# Side-chain swaps in a minibinder against a Hymenobacter plug domain protein

The target was a TonB-dependent receptor plug domain-containing protein from Hymenobacter, possibly just one domain of it. Its site combined a largely hydrophobic patch of strands with a short helix and neighboring loops, with charged residues around the edge.

Target sequence: MKLLLLAYSLLGPPCKVYTTVAASDAWIVATQQLSLKKQVAAVRQRLACDARVRGPVPAAAVCVPCLTAEGQRAFRAAQEKQRQAEANDPRPVGVVLLYMIDGQVVVPADTLRWQPLVARRQIKEVSLLASEKAVAIGGARAQNGMVFITTRQP

Starting 69-residue minibinder: GIEFSRHEDILRVRLDDDGEFEDFELDTNDSAEDKRKSREFLRFILRRFAEDQGLDVDYYHRRLDRYLQ

Here is the predicted structure of the unmutated complex.
Amino acid sequence: MKLLLLAYSLLGPPCKVYTTVAASDAWIVATQQLSLKKQVAAVRQRLACDARVRGPVPAAAVCVPCLTAEGQRAFRAAQEKQRQAEANDPRPVGVVLLYMIDGQVVVPADTLRWQPLVARRQIKEVSLLASEKAVAIGGARAQNGMVFITTRQP
Amino acid sequence: GIEFSRHEDILRVRLDDDGEFEDFELDTNDSAEDKRKSREFLRFILRRFAEDQGLDVDYYHRRLDRYLQ
């Protein structure tokens, strides 16, 4: 019985997927009003959930006609790879936030990169920015909003 | 290249990659906490872009820090 209850606890509740920036911004505003402890818990959950959501792919600012013939071929090959990867990606499409952890931009899907930082360290501070202010800081990358996370230094 | 311009309290940092621009606007009169966030994010972005373009990372980090002190 205890092992089954522990496994249920480790699975956690189903992830909420935000399909619009407005819904995600509402979550941000609501979370900003919580105590630090509750903000930390909410952000841990949102980061883990965003890892399971297919968010926007960063736009590449590439002038294809300016490339050499080899460069154009490489660009088209990379686009085809990405298109195939997206077609095979089972994750739902949704709004994914931009995360800064201890001064580093972190992609939620790259869980090996961020889990050691947030799962095993004490989170000292979180700060959330809704889309409008986030864009002013982070440009198009931050169009959906930003979260800054500071962990305890070694 | 990287261009800094300021109009009143708004600092604009422009990353120019062969005519394709990415702009960041920062309120230099923002709270100390929000300026710290802006500094953290833009220092990361400026490093990546400057390394890509063969520019002096430390120079642009000092430029940014001066505006956001």

All structures here were modeled, and every effect on binding is a prediction rather than a measurement.

At the start, the binder's first helix laid F41 against target M100, V105, G138 and M146, and F44 against target Q104 and V105. From the same helix, D34 paired with target K133, while E22 on the binder's third strand paired with target R141. Each variant was built on the best design so far, the current lead.

## 1. L26→E

For L26→E, the predicted binding verdict was unfavorable. Binder L26, on the third strand, had no steady contact with the target, yet the glutamate variant could not be placed reliably. Lost contacts do not explain this, though a charge may have been unwelcome in a hydrophobic position.

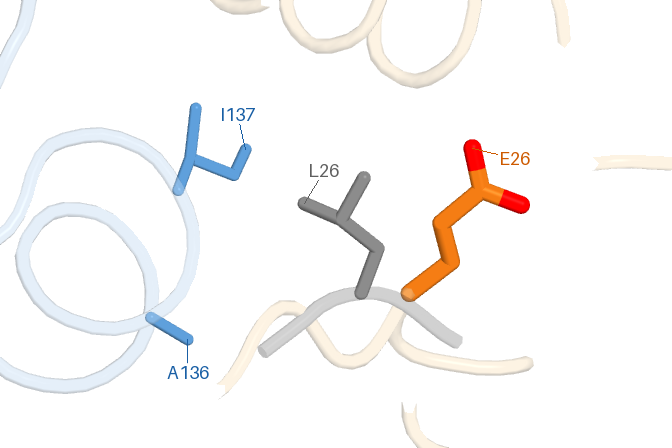
L26→E overlaid on the earlier pose, with the old side chain gray, the new one orange, and target A136 and I137 blue. The close-ups each come from a single predicted structure, whose polar contacts are dashed; only those that persist from model to model count as bonds in the text.

## 2. F21→H + K37→R

As for F21→H + K37→R, the binder was predicted to bind far better. Strand position 21 made no lasting target contact with either side chain. On the helix, K37 had hydrogen-bonded to target S127 and leaned on target F148, whereas arginine rested against both. That modest change does not readily explain the gain, and neither swap can be credited alone. Both were carried forward.

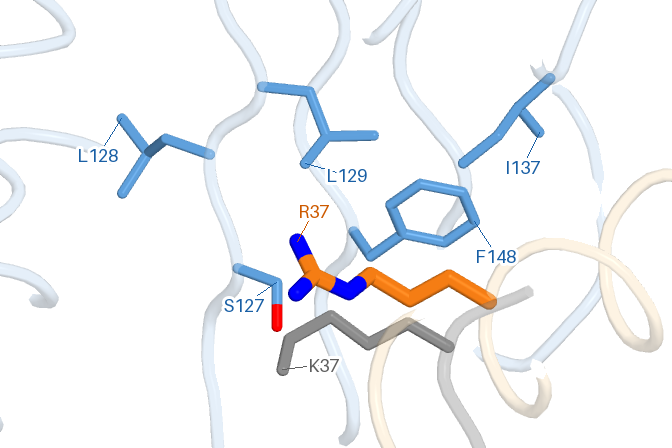
K37→R beside target S127, L129, I137 and F148.

## 3. L26→V

With L26→V in place, the binder underperformed the current lead in the models. Leucine had grazed target A136, and the shorter valine made no steady contact. The binder also shifted, taking its F41 off target I137, which may have mattered more than the local loss. Leucine stayed.

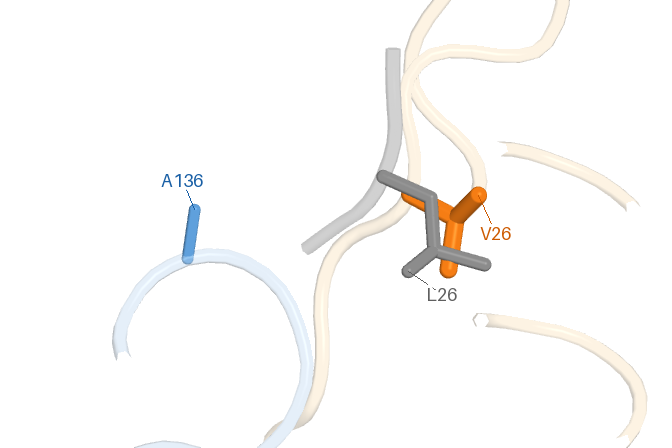
L26→V near target A136.

## 4. E22→R

Judged against the current lead, the E22→R variant's predicted hold was far looser. Binder E22 had formed a salt bridge with target R141, and no dependable binding arrangement emerged with arginine. As this lead sat on the target, the swap probably turned an attraction into a repulsion.

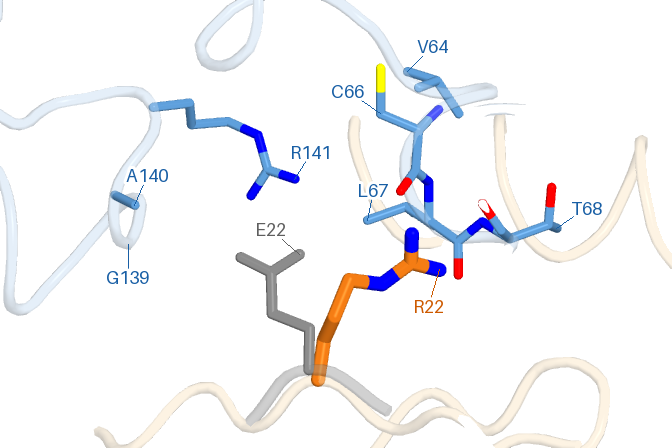
E22→R superimposed on the earlier pose near target V64, L67 and R141.

## 5. E20→V + E22→V + R37→W

For E20→V + E22→V + R37→W, the computed verdict was strongly unfavorable, with no convincing complex. Binder E20 had no regular partner, but valine at 22 could not keep the salt bridge to target R141. Tryptophan also put a bulky ring where R37 had met target S127 and F148. Either change could have hurt.

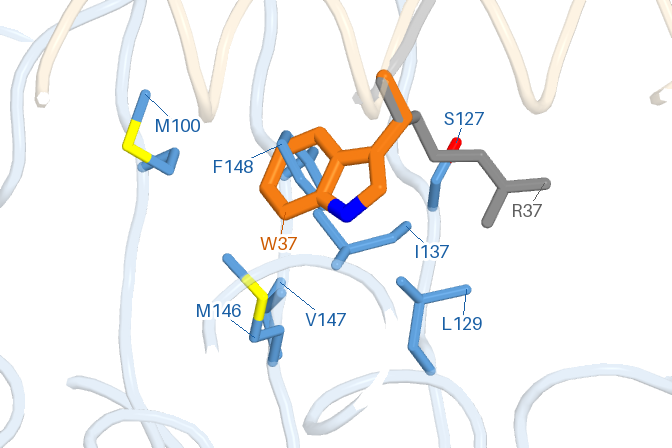
R37→W overlaid on the earlier pose among target S127, L129, I137 and F148.

## 6. F41→R

As for F41→R, the binder ended up with far worse predicted binding and an uncertain position. The phenylalanine had sat in the middle of the interface, against target M100, I137, G138, R141 and M146. Methionines mold well around an aromatic ring, whereas burying a charge among them was probably costly.

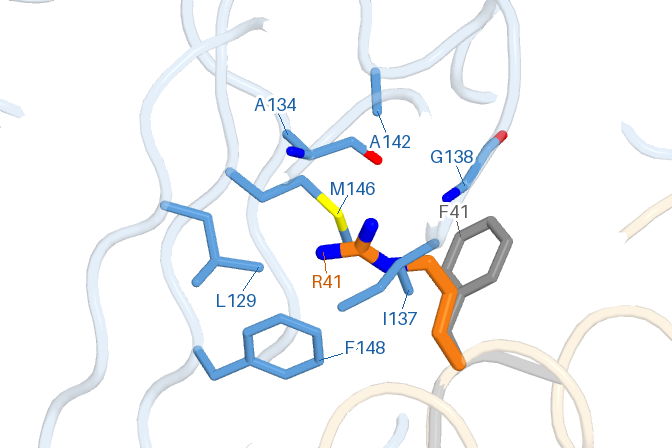
F41→R set on the earlier pose near target I137, G138, M146 and F148.

## 7. L26→V + D30→L + R37→K

With L26→V + D30→L + R37→K in place, the binder was predicted to outperform the current lead. Its V26 and L30 both brushed target A136 and I137, where loop residue D30 had made no steady contact. The restored K37 lay against target I137 and F148, rather than S127 and F148.

The binder also moved. Its D34 reached target I137, its S38 hydrogen-bonded to that residue's backbone, and its F41 traded target I137 for L98. A salt bridge from binder R36 to target E125 was lost. Closer enclosure of target I137 plausibly helped, although the individual contributions cannot be separated. All three swaps were kept, including the valine that had hurt on its own.

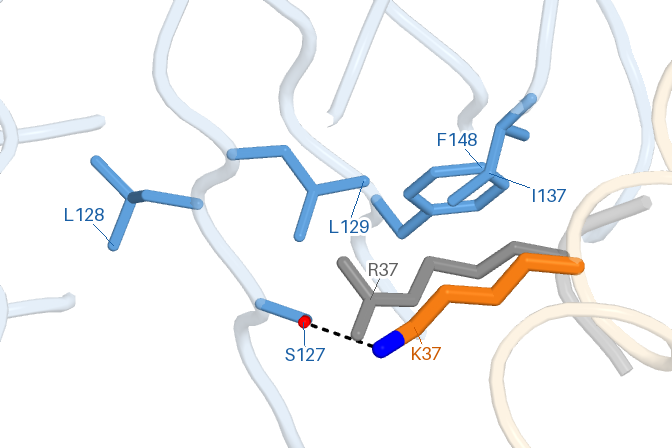
R37→K beside target S127, L129, I137 and F148.

## 8. E20→R + F41→R + F44→R

Against the current lead, the modeled hold of E20→R + F41→R + F44→R was far looser, and its placement was unresolved. Binder E20 had touched target V62, while the two rings had covered a patch including target L98, M100, V105 and M146. Charging that hydrophobic face was the likely problem, consistent with F41→R alone.

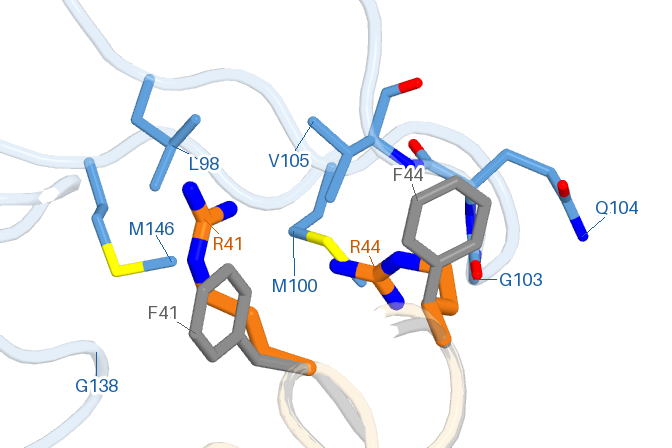
F41→R + F44→R overlaid on the earlier pose near target L98, M100, Q104, V105 and M146.

## 9. H21→I + I45→E

Looking at H21→I + I45→E, the predicted verdict was strongly unfavorable. In the lead, binder H21 rested on target A61, and I45 on the binder's helix just reached target R141. The variant had no trustworthy docking arrangement. Those modest contacts explain little, although a charge one helical turn from binder F41 might have disturbed the hydrophobic packing.

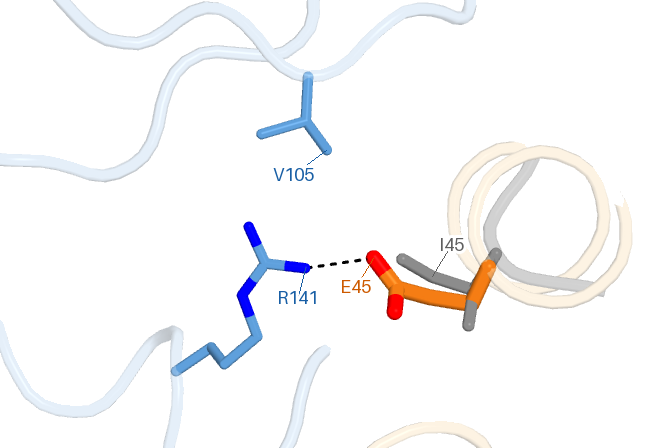
I45→E near target V105 and R141.

## 10. F41→T

As for F41→T, the binder was expected to bind far worse and could not be positioned with confidence. The ring had spanned target L98, M100, V105, G138, R141 and M146. Threonine is uncharged but small and polar, so together with the arginine result this suggested a need for hydrophobic bulk.

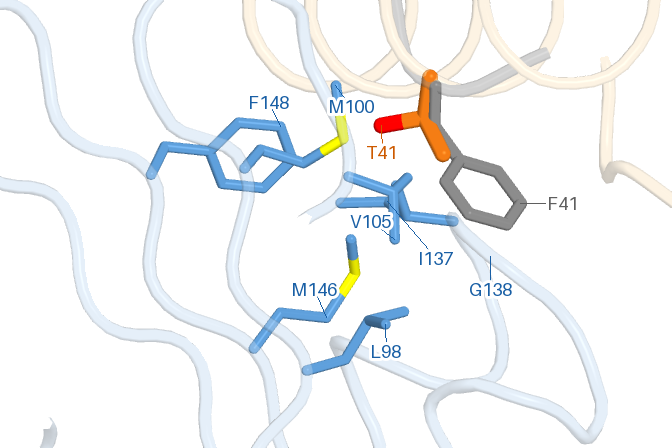
F41→T superimposed on the earlier pose among target L98, M100, V105 and M146.

## 11. E20→F + H21→N + F41→N

With E20→F + H21→N + F41→N in place, predicted binding fell far short of the current lead, and no reliable complex emerged. Binder E20 and H21 had met target V62 and A61, respectively. A small amide in place of the central ring was the natural suspect, though the strand swaps may have contributed.

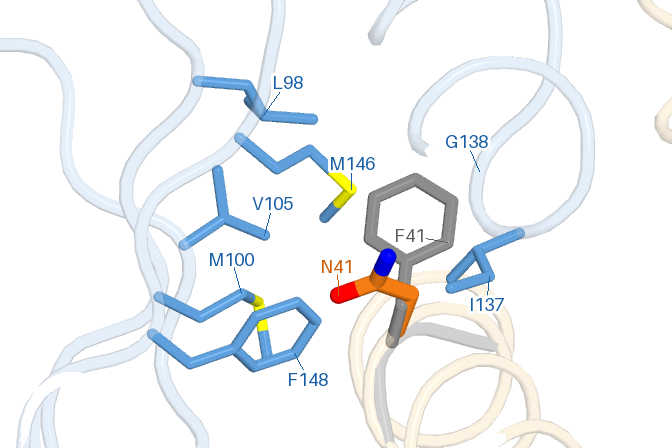
F41→N set on the earlier pose among target L98, M100, V105 and M146.

## 12. D18→T + F24→Y + F44→M

Compared with the current lead, D18→T + F24→Y + F44→M had a far looser computed hold. In a binder loop, T18 picked up a glancing contact with target L67. Y24 lay on target G138 and G139 instead of R141, and M44 kept target Q104 and V105 while adding M100 and G103.

Binder H21 and E22 gained interactions too, but E40 lost its hydrogen bond to the target G103 backbone and F41 lost touch with target R141. These mixed changes do not clearly explain so large a drop; touching more residues need not mean fitting better.

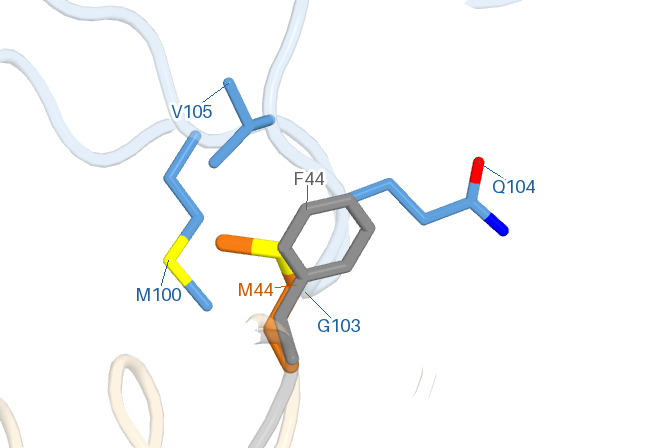
F44→M against target M100, G103, Q104 and V105.

## 13. E22→R

For E22→R on this lead, the predicted verdict was strongly favorable. The salt bridge to target R141 gave way to a light touch. Meanwhile, binder D23 gained a backbone hydrogen bond to that arginine, and binder V26 and D27 settled against target G138 and A136, respectively.

The same swap had been very damaging in variant 4, before positions 26, 30 and 37 changed and the binder moved. In the new arrangement, releasing the salt bridge may have let the strand lie more closely along the target. This variant became the current lead.

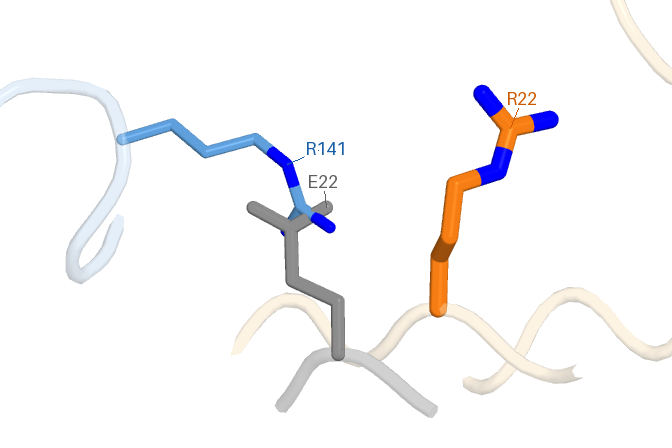
E22→R beside target R141.

## 14. E25→D

As for E25→D, the binder was predicted to bind about as well as before. Both acids only skimmed target V135 and G139 from the third strand, so side-chain length probably mattered little here. Binder E20 gained a contact with target V62 without evident benefit, and the lead was unchanged.

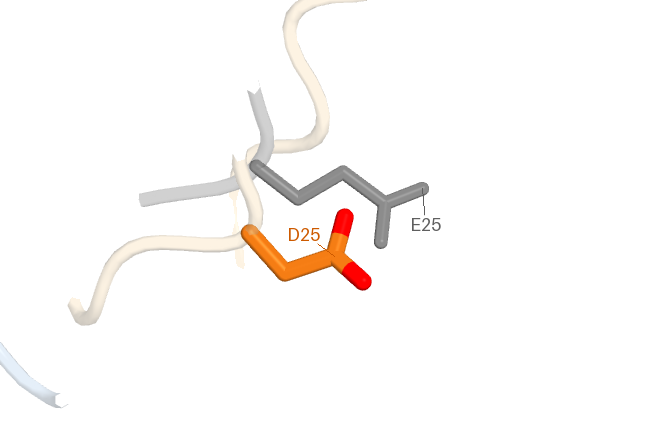
E25→D, with no target residue close enough to be drawn.

## 15. D23→T + E40→S

With D23→T + E40→S in place, the binder greatly underperformed the current lead in the models. Position 23 lost its backbone hydrogen bond to target R141. On the helix, E40 had stretched across target M100, G103 and F148 and hydrogen-bonded to the G103 backbone, while the short serine scarcely reached M100 and G103. Either loss could have contributed.

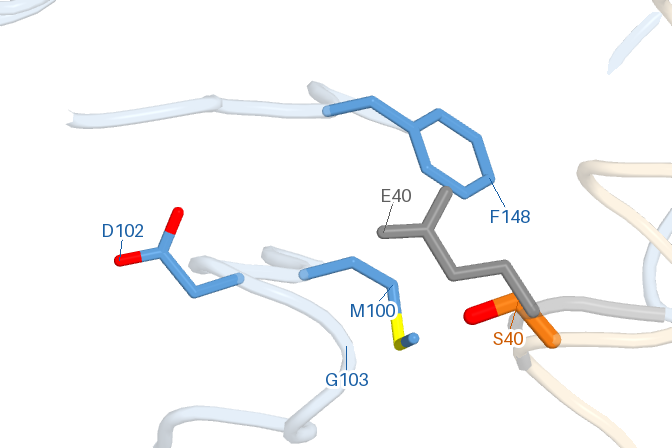
E40→S near target M100, D102, G103 and F148.

## 16. K37→L

Judged against the current lead, the K37→L variant's predicted hold was far looser. Leucine kept target F148 but exchanged I137 for S127 and L129. The binder shifted, its E33 and R36 engaging target S127 and E125, while its third strand lost contacts with target R141 and I137. Lysine and arginine had each served in a lead, so a long, flexible, positive side chain seemed to suit this position better than a branched hydrophobic one.

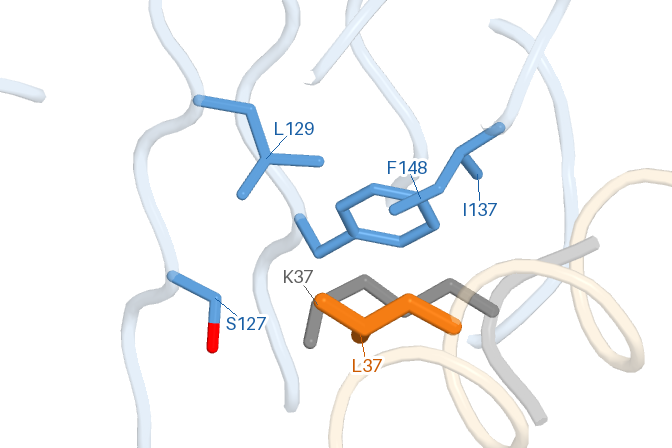
K37→L among target S127, L129, I137 and F148.

## 17. F24→D

Looking at F24→D, the computed binding verdict was neutral. Aspartate lay against target R141 as the ring had, and added a salt bridge. Binder F41 and I45 also reached that arginine, but binder D23 lost its backbone hydrogen bond to it. Gains and losses apparently balanced, and F24 was retained.

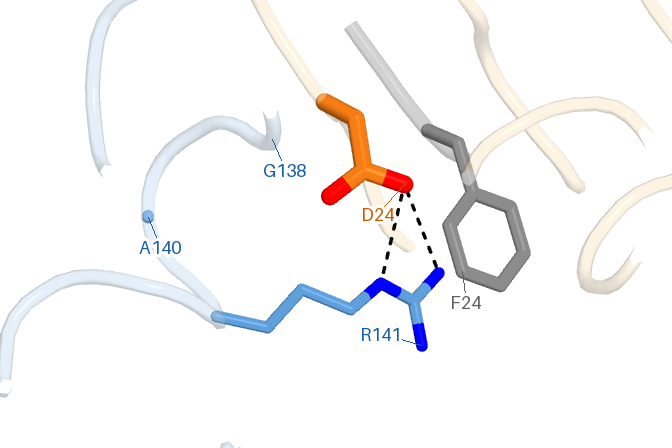
F24→D beside target G138, A140 and R141.

## 18. S38→Q

As for S38→Q, the binder ended up with worse predicted binding. Glutamine preserved serine's packing and hydrogen bond at target I137 and added a bond to the target A136 backbone. However, binder D23, L30 and E40 lost their respective contacts with target R141, A136 and F148. The longer side chain may have wedged the surfaces apart.

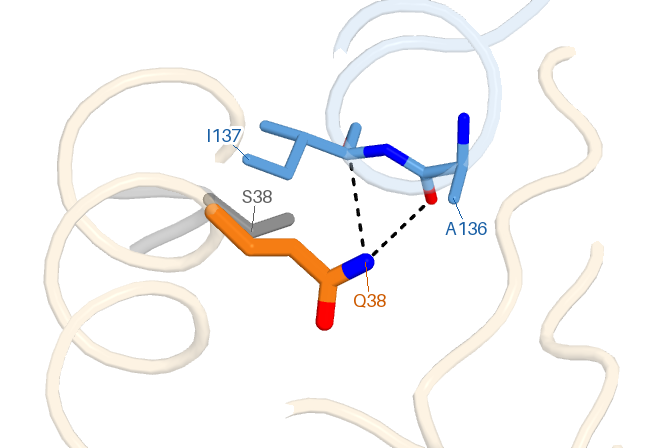
S38→Q next to target A136 and I137.

## 19. D34→Y + F41→S

With D34→Y + F41→S in place, modeled binding fell far below the current lead, with no credible placement. Tyrosine removed the charge of binder D34, which had paired with target K133 and rested on I137. Serine presumably left the space among target L98, M100, V105 and M146 unfilled. The cost of the tyrosine alone remained unknown.

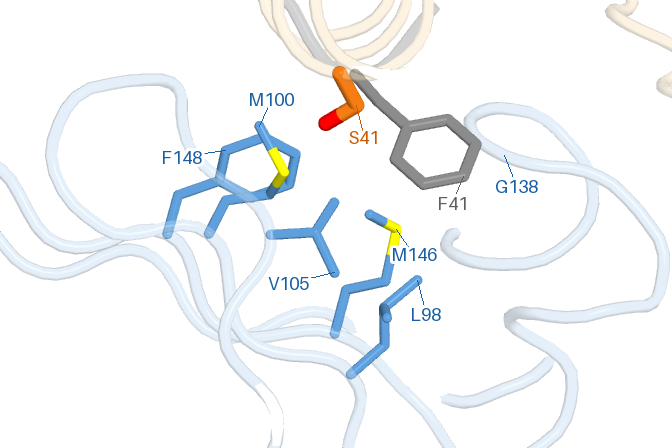
F41→S overlaid on the earlier pose among target L98, M100, V105 and M146.

## The final design and what this target wants

The best design was variant 13, predicted to bind far better than the start, in a confidently modeled complex. Its net changes were F21→H + E22→R + L26→V + D30→L.

Final sequence: GIEFSRHEDILRVRLDDDGEHRDFEVDTNLSAEDKRKSREFLRFILRRFAEDQGLDVDYYHRRLDRYLQ

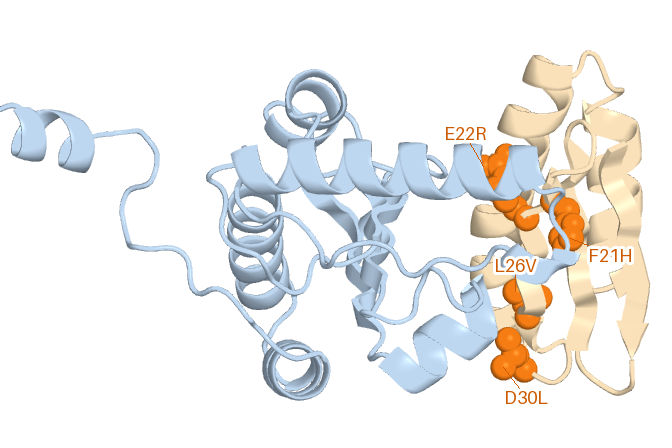
The final complex, with the target pale blue, the binder pale orange, and side chains that differ from the start as orange spheres.

The predictions favor a large hydrophobic ring at binder position 41, over target L98, M100, V105 and M146. They also favor a long, positive side chain at 37 against target F148, and a small hydrogen-bond donor at 38 for the target I137 backbone. Binder F44, E40 and D34 completed the helical face, meeting target V105, G103 and K133, although these were only changed alongside other swaps.

Beside that helix, the favored arrangement has nonpolar residues at binder 26 and 30 against target A136 to G138, with backbone hydrogen bonds from binder D23 to target R141 and from binder D27 to target A136. Binder positions 24 and 25 each tolerated aspartate. Position 22 preferred glutamate in one lead and arginine in another, so a salt bridge to target R141 should be judged together with the fit of the whole strand.

The models argue against charged or small polar residues at binder 41, glutamate at 26, leucine at 37 and the longer glutamine at 38.